The site on ClpS, a cyanobacterial adapter protein of the ATP-dependent Clp protease, posed a problem of mixed chemistry. Its helices presented methionines and valines beside a glutamate and a histidine, next to a largely polar loop. A binder had to cover greasy surface without stranding those polar groups away from water.

Target sequence: MSVETLEKRSTNRKLAPRYRVLLHNDDYNSMEYVVQVLMQTVPSITQPQAVSIMMEAHTNGMALVITCAQEHAEFYCETLKNHGLTSTIEPEE

Starting nanobody sequence: QVQLVESGGGLVQAGGSLRLSCAASGRTSGTRAIGWFRRAPGKEREFVATIMLTWDFPFYTDSVKGRFTISRDHAKNTVSLQMNSLRPEDTAVYYCAAISETIFPESPEYYDYWGQGTRVTVSA

Predicted starting complex, target first:
């Protein structure tokens, strides 16, 4: 059992697992386009938040967009990809 | 077409400060960022700082973070670089540059327009 596994089990309140939606850096979309797509895809994201996410992905290669239920994470990830961005999901735990 | 004119370079002792200005003119409505690059003798042009005009968001190379501040001048159509705590390795010709498509604002090949440069010399 890894420490990560134990931490996952310690959060066993309600079982619907949550997923992280990640944005990865890309070398061909403009920064304005990335910000626009983030805001259109995830309505809860404000412009300052979208700029921060875009810059984190640019600087560090990857950024967290949102953590949410699996079905929503899959929808957001697919929508980001349909707009030409690079996105993945991973379980929060 | 965008024209860029730098000013403010000079000779200063280590620990001192200089303020560079970049005046932009011409067809500037499509410009997405204005930034600064520098070239030391015998070296390639390197990124210093840029300000992304859509959000007034500054971006710096690591070696100048906390010492240099890029900003828009409220007076008009200028971008300024306040350089504090200057070091001898900051000695270079500083170039203002403008980009209309912001993919990699750290990379000089993405900048469409360039000024002629202003020399900054930092003595020990």
């Amino acid at each position: 059992m890894s420490v990560e596994t134990l931490e996952k089990r310690s959060t066993n309140r309600k079982l619907a697992p949550r997923y992280r939606v990640l944005l990865h850096n890309d070398d061909y979309n403009s920064m304005e386009y990335v910000v626009q797509v983030l805001m259109q895809t995830v309505p809860s994201i404000t412009q300052p938040q979208a700029v921060s996410i875009m810059m984190e992905a640019h600087t560090n290669g990857m950024a967290l967009v949102i953590t949410c239920a699996q079905e929503h994470a899959e929808f957001y990830c697919e929508t980001l990809k349909n707009h030409g961005l690079t996105s993945t999901i991973e379980p929060e735990e | 077409q965008v024209q860029l004119v730098e000013s403010g370079g000079g000779l200063v002792q280590a620990g001192g400060s200089l303020r560079l200005s970049c005046a932009a003119s011409g067809r500037t409505s499509g410009t997405r960022a204005i930034g600064w690059f520098r070239r030391a003798p015998g070296k390639e042009r390197e990124f210093v700082a840029t300000i992304m005009l859509t959000w007034d968001f500054p971006f710096y190379t690591d070696s100048v973070k906390g010492r240099f501040t890029i900003s828009r001048d409220h007076a008009k159509n200028t971008v300024s670089l306040q350089m504090n705590s200057l070091r001898p390795e900051d000695t270079a010709v500083y170039y203002c540059a403008a980009i209309s498509e912001t993919i990699f604002p750290e990379s000089p090949e993405y900048y469409d327009y360039w000024g002629q440069g202003t020399r900054v010399t930092v003595s020990a």

Every verdict on binding, like every structure, came from prediction rather than measurement. Each variant was ranked against the parent, meaning the best design up to that point. All mutations were in the binder, and numbering is sequential along each chain, not by an antibody scheme.

## Trial 1: position 106

Glutamate 106 to threonine was evaluated, and the result was a looser predicted binder than the parent. This CDR3 glutamate had lain against the target's His58 and hydrogen-bonded to it. The variant could not be placed reliably, but threonine was probably too short to preserve that arrangement.

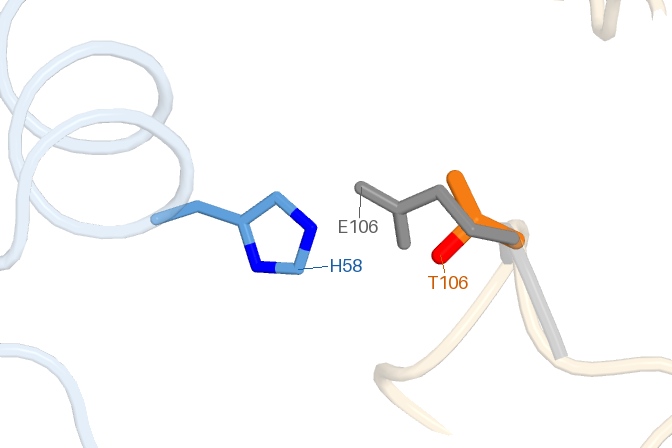
Glutamate 106 to threonine, overlaid on the parent's pose near His58, with the old side chain gray, the new one orange and the target blue. Here and below, any dashes link polar atoms that lie close in one sampled model; the text follows the consensus of the predictions, so the two can differ.

## Trial 2: position 57

The interface after mutating phenylalanine 57 to tyrosine was predicted to be far more stable, and this variant became the parent. Both rings, in CDR2, rested on the target's Val51 and Met55, while the binder's Phe59 gained contact with target Thr59. The added hydroxyl had no evident partner, so the contacts did not explain the size of the gain.

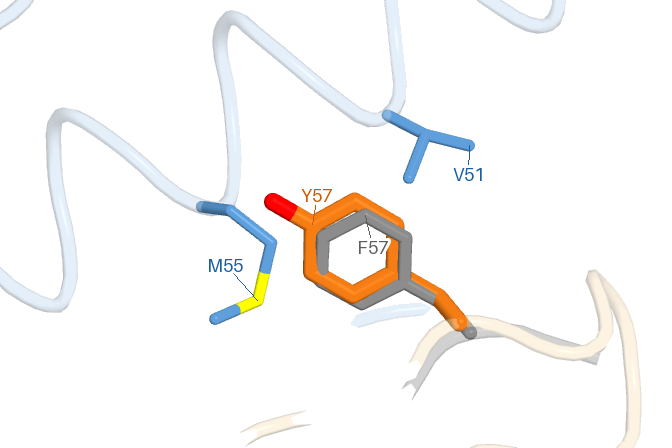
Phenylalanine 57 to tyrosine, beside target Val51 and Met55.

## Trial 3: position 105

The proline 105 to asparagine variant was expected to bind far less tightly than the parent. Proline had sat against the target's Met31, and no dependable binding mode emerged without it. Asparagine is polar and leaves the backbone freer, so it may have cost both a nonpolar contact and the shape of CDR3.

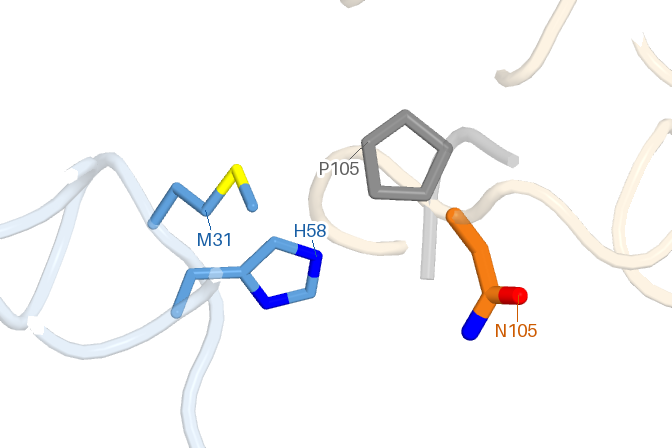
Proline 105 to asparagine, overlaid on the parent's pose near target Met31 and His58.

## Trial 4: position 106

Glutamate 106 to glutamine was tested, giving a far looser predicted binder than the parent. The complex became too uncertain to show whether the hydrogen bond to target His58 survived. Glutamine keeps glutamate's length but, like threonine, lacks its charge, which suggested that the carboxylate itself mattered.

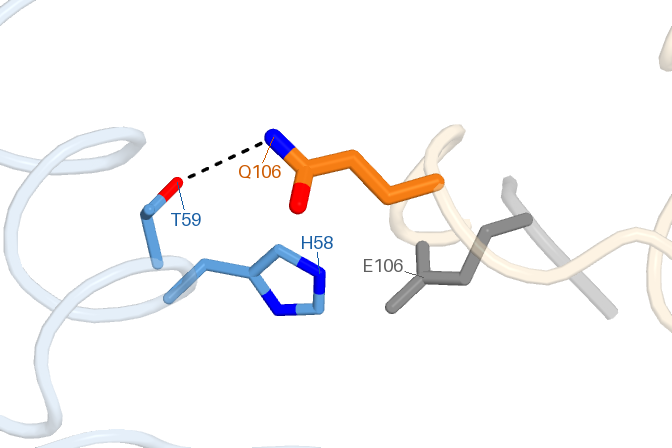
Glutamate 106 to glutamine, beside target His58 and Thr59.

## Trial 5: positions 55 and 104

After mutating tryptophan 55 to asparagine and phenylalanine 104 to arginine, the modelled interface was much less stable. The CDR2 tryptophan had spanned the target's Met31, Glu32, Val35, Gln47, Val51 and Met54, while the CDR3 phenylalanine had met target Asp27 and His58. No convincing pose remained. Losing aromatic surface was a likely cause, though neither mutation was isolated.

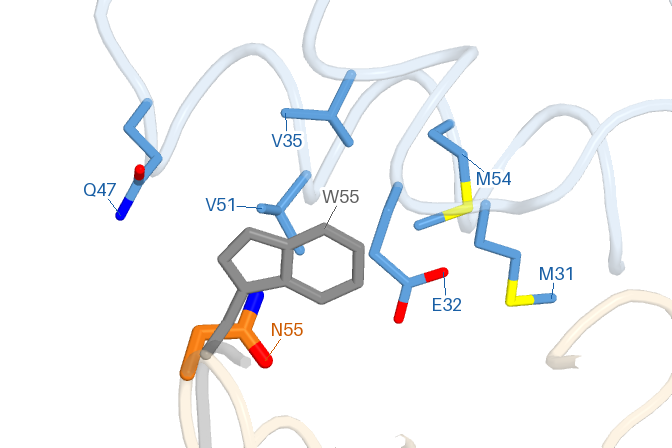
Tryptophan 55 to asparagine, overlaid on the parent's pose near target Met31, Val35, Val51 and Met54.

## Trial 6: positions 59 and 102

The variant combining phenylalanine 59 to glycine with threonine 102 to isoleucine was expected to bind much less tightly than the parent. The binder's Phe59 had covered target Met55 and Thr59. Its Thr102, in CDR3, had leaned on target Met31, shared a backbone hydrogen bond with it, and hydrogen-bonded to target Glu32. The variant's placement was unresolved, and either the missing ring or the missing hydroxyl could have contributed.

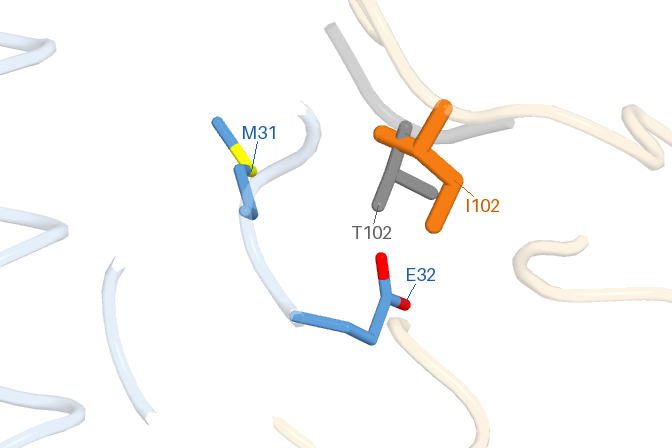
Threonine 102 to isoleucine, overlaid on the parent's pose near target Met31 and Glu32.

## Trial 7: positions 52 and 55

Methionine 52 to phenylalanine and tryptophan 55 to tyrosine were evaluated together, and predicted binding was far looser than the parent's. The binder's Met52 had nestled against target Met31 and Met55, and its Trp55 shared the contact with Met31. With no trustworthy pose, one could only infer that a rigid ring at 52, a smaller ring at 55, or both fitted this patch poorly.

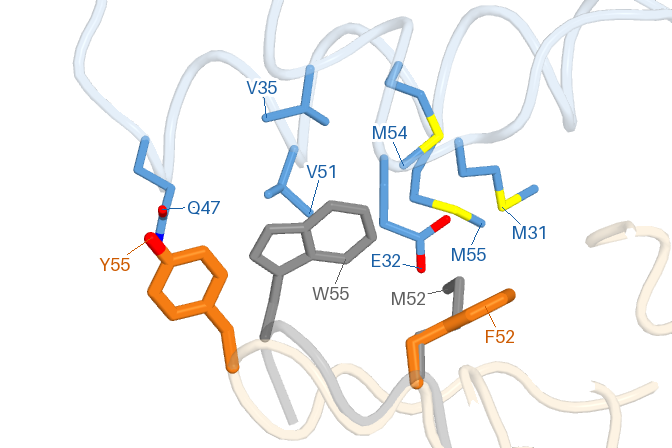
Tryptophan 55 to tyrosine and methionine 52 to phenylalanine, overlaid on the parent's pose near target Met31, Val51, Met54 and Met55.

## Trial 8: positions 104 and 106

The interface after mutating phenylalanine 104 to tyrosine and glutamate 106 to valine was computed to be far less stable. Both original residues had touched the target's His58, and the variant found no well-defined position. Valine's side chain cannot hydrogen-bond, which fitted the earlier losses at 106, but the tyrosine could also have played a part.

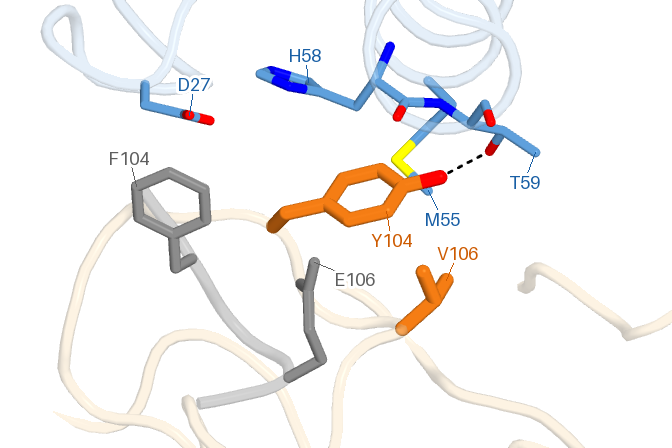
Phenylalanine 104 to tyrosine and glutamate 106 to valine, beside target Asp27, Met55, His58 and Thr59.

## Trial 9: position 102

The threonine 102 to leucine variant was expected to bind more tightly than the parent, and it was carried forward. Leucine kept the backbone hydrogen bond to target Met31 and lay against both Met31 and Glu32. Threonine's hydrogen bond to that glutamate disappeared, but the binder's Arg32, in CDR1, now formed a salt bridge with it. The exchange apparently added packing while still giving the carboxylate a partner.

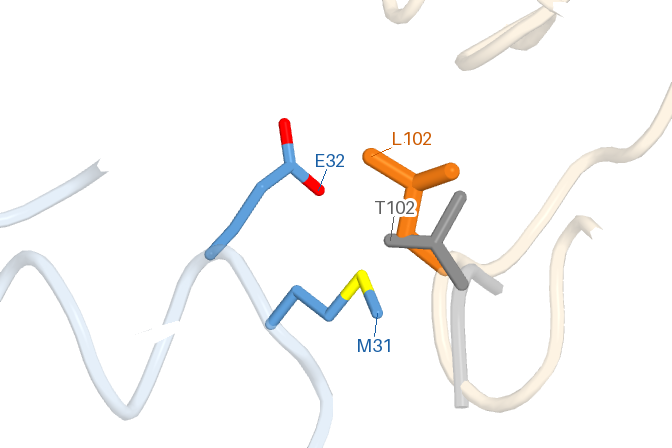
Threonine 102 to leucine, beside target Met31 and Glu32.

## Trial 10: positions 55 and 102

Tryptophan 55 to arginine was tested with leucine 102 to tryptophan, yielding a much looser predicted binder than the parent. The new contacts could not be read with confidence. Arginine would have brought charge to the patch around target Val35, Val51 and Met54, and tryptophan at 102 may have crowded the backbone pairing with target Met31.

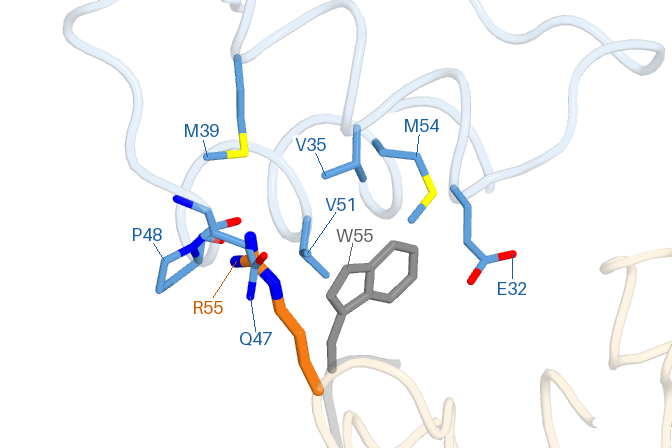
Tryptophan 55 to arginine, overlaid on the parent's pose near target Glu32, Val35, Val51 and Met54.

## Trial 11: positions 104 and 110

After mutating phenylalanine 104 to glycine and tyrosine 110 to arginine, the predicted interface was more stable, and both CDR3 mutations entered the parent. Glycine only grazed target His58, but the binder's Phe59 now reached that histidine, and its Ile103 gained contact with target Asn29. Arg110 brushed target Asp27, whereas the tyrosine had made no lasting contact. Loop relaxation or charge attraction might have helped, and the two could not be separated.

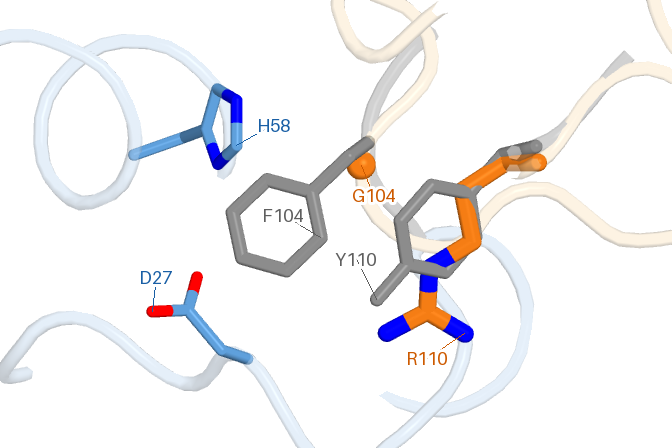
Phenylalanine 104 to glycine and tyrosine 110 to arginine, beside target Asp27 and His58.

## Trial 12: position 101

The glutamate 101 to glutamine variant was expected to bind about as well as the parent, which was retained. This CDR3 glutamate had only skimmed the target's Ser30, and glutamine made no persistent contact. The charge here seemed to matter little.

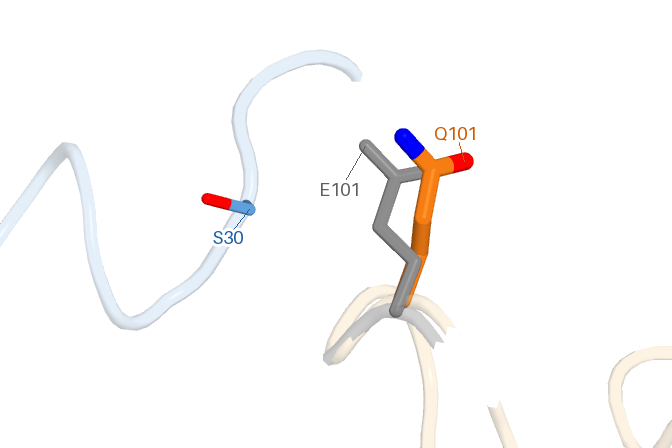
Glutamate 101 to glutamine, near target Ser30.

## Trial 13: positions 54 and 105

Threonine 54 to tyrosine and proline 105 to leucine were assessed as a pair, and the result was a far looser predicted binder than the parent. The CDR2 threonine had touched and hydrogen-bonded to target Glu32, while tyrosine held no steady contact. Leucine still met target Met31 but lacked proline's backbone constraint. The lost bond, a less ordered loop, or both could have been responsible.

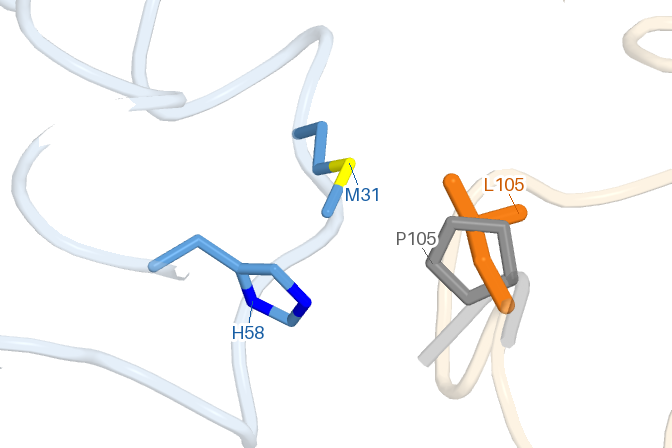
Proline 105 to leucine, beside target Met31 and His58.

## Trial 14: positions 55 and 103

The interface after mutating tryptophan 55 to proline and isoleucine 103 to valine was modelled as much less stable. No reliable complex emerged. Proline could hardly have replaced the indole's broad cover of the target's helices, and it may have distorted CDR2. Valine shortened a CDR3 side chain that had rested on target Asn29 and Ser30, at an unknown cost of its own, if any.

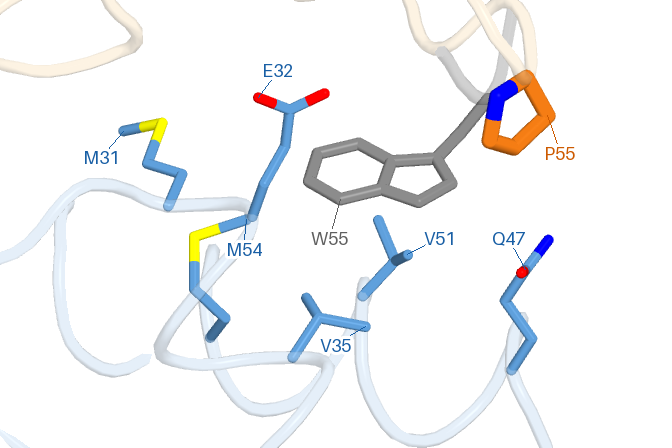
Tryptophan 55 to proline, overlaid on the parent's pose near target Met31, Val35, Val51 and Met54.

## Trial 15: positions 32 and 55

The variant pairing arginine 32 to lysine with tryptophan 55 to phenylalanine was expected to bind less tightly than the parent. Lysine preserved the salt bridge to target Glu32. Phenylalanine still touched the target's Met31, Glu32, Val35 and Val51, but no longer reached Gln47 or Met54. That pointed toward ring size, without excluding an effect of the lysine.

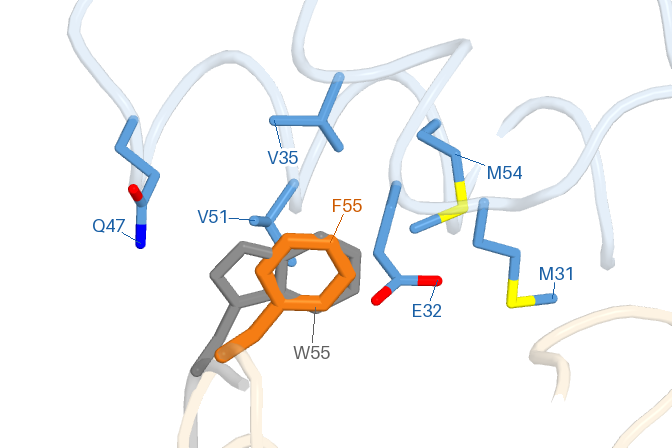
Tryptophan 55 to phenylalanine, near target Met31, Glu32, Val35, Gln47, Val51 and Met54.

## Trial 16: position 101

Glutamate 101 to glycine was evaluated, giving a looser predicted binder than the parent. The faint contact with target Ser30 vanished, and the binder's Phe59 lost touch with target Thr59. Since glutamine had been tolerated without contacting the target, glycine's flexibility was a likelier cause than the missing charge.

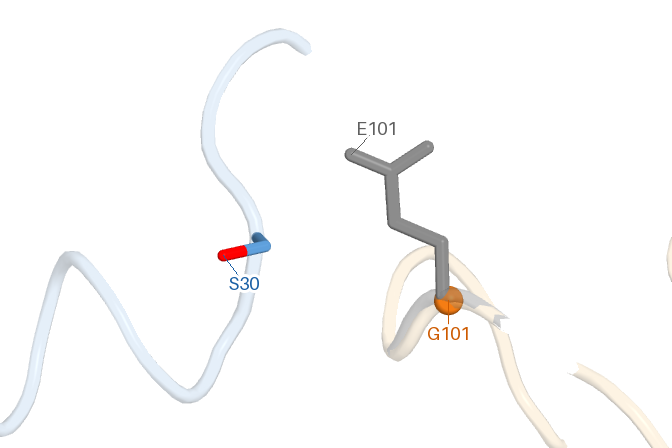
Glutamate 101 to glycine, near target Ser30.

## The final design and what the site favored

The best design was the variant from trial 11, predicted to bind far better than the start. It carried phenylalanine 57 to tyrosine, threonine 102 to leucine, phenylalanine 104 to glycine and tyrosine 110 to arginine.

Final sequence: QVQLVESGGGLVQAGGSLRLSCAASGRTSGTRAIGWFRRAPGKEREFVATIMLTWDYPFYTDSVKGRFTISRDHAKNTVSLQMNSLRPEDTAVYYCAAISELIGPESPERYDYWGQGTRVTVSA

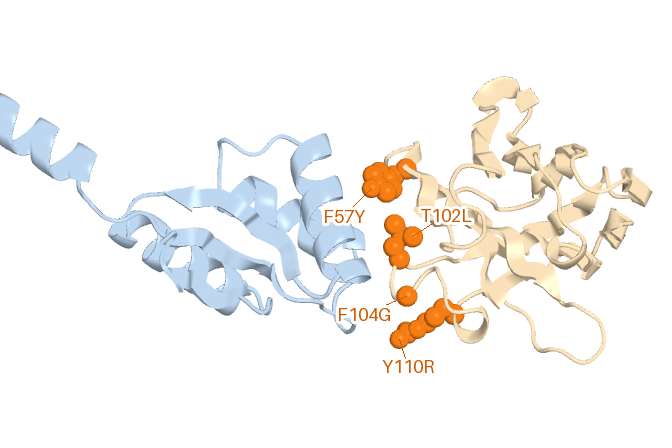
The whole final complex, with the target pale blue, the binder pale orange and the side chains that differ from the start as orange spheres.

The predictions favored a broad, aromatic CDR2 face over the target's methionines and valines. The binder's Trp55 reached furthest across the site, and every variant replacing it fared worse, although each carried a second mutation. Tyrosine was preferred to phenylalanine at 57, with the binder's Met52 and Phe59 completing the cover around target Met55.

In CDR3, they favored leucine at 102, its backbone paired with target Met31, and proline at 105 against the same methionine. The target's polar groups were best given partners: binder Arg32 and Thr54 for target Glu32, and binder Glu106 for target His58. The ring at 104 was dispensable, at least alongside arginine at 110. The predictions argued against smaller or charged residues at 55, giving up the carboxylate at 106, and loosening CDR3 by removing the proline at 105 or placing glycine at 101.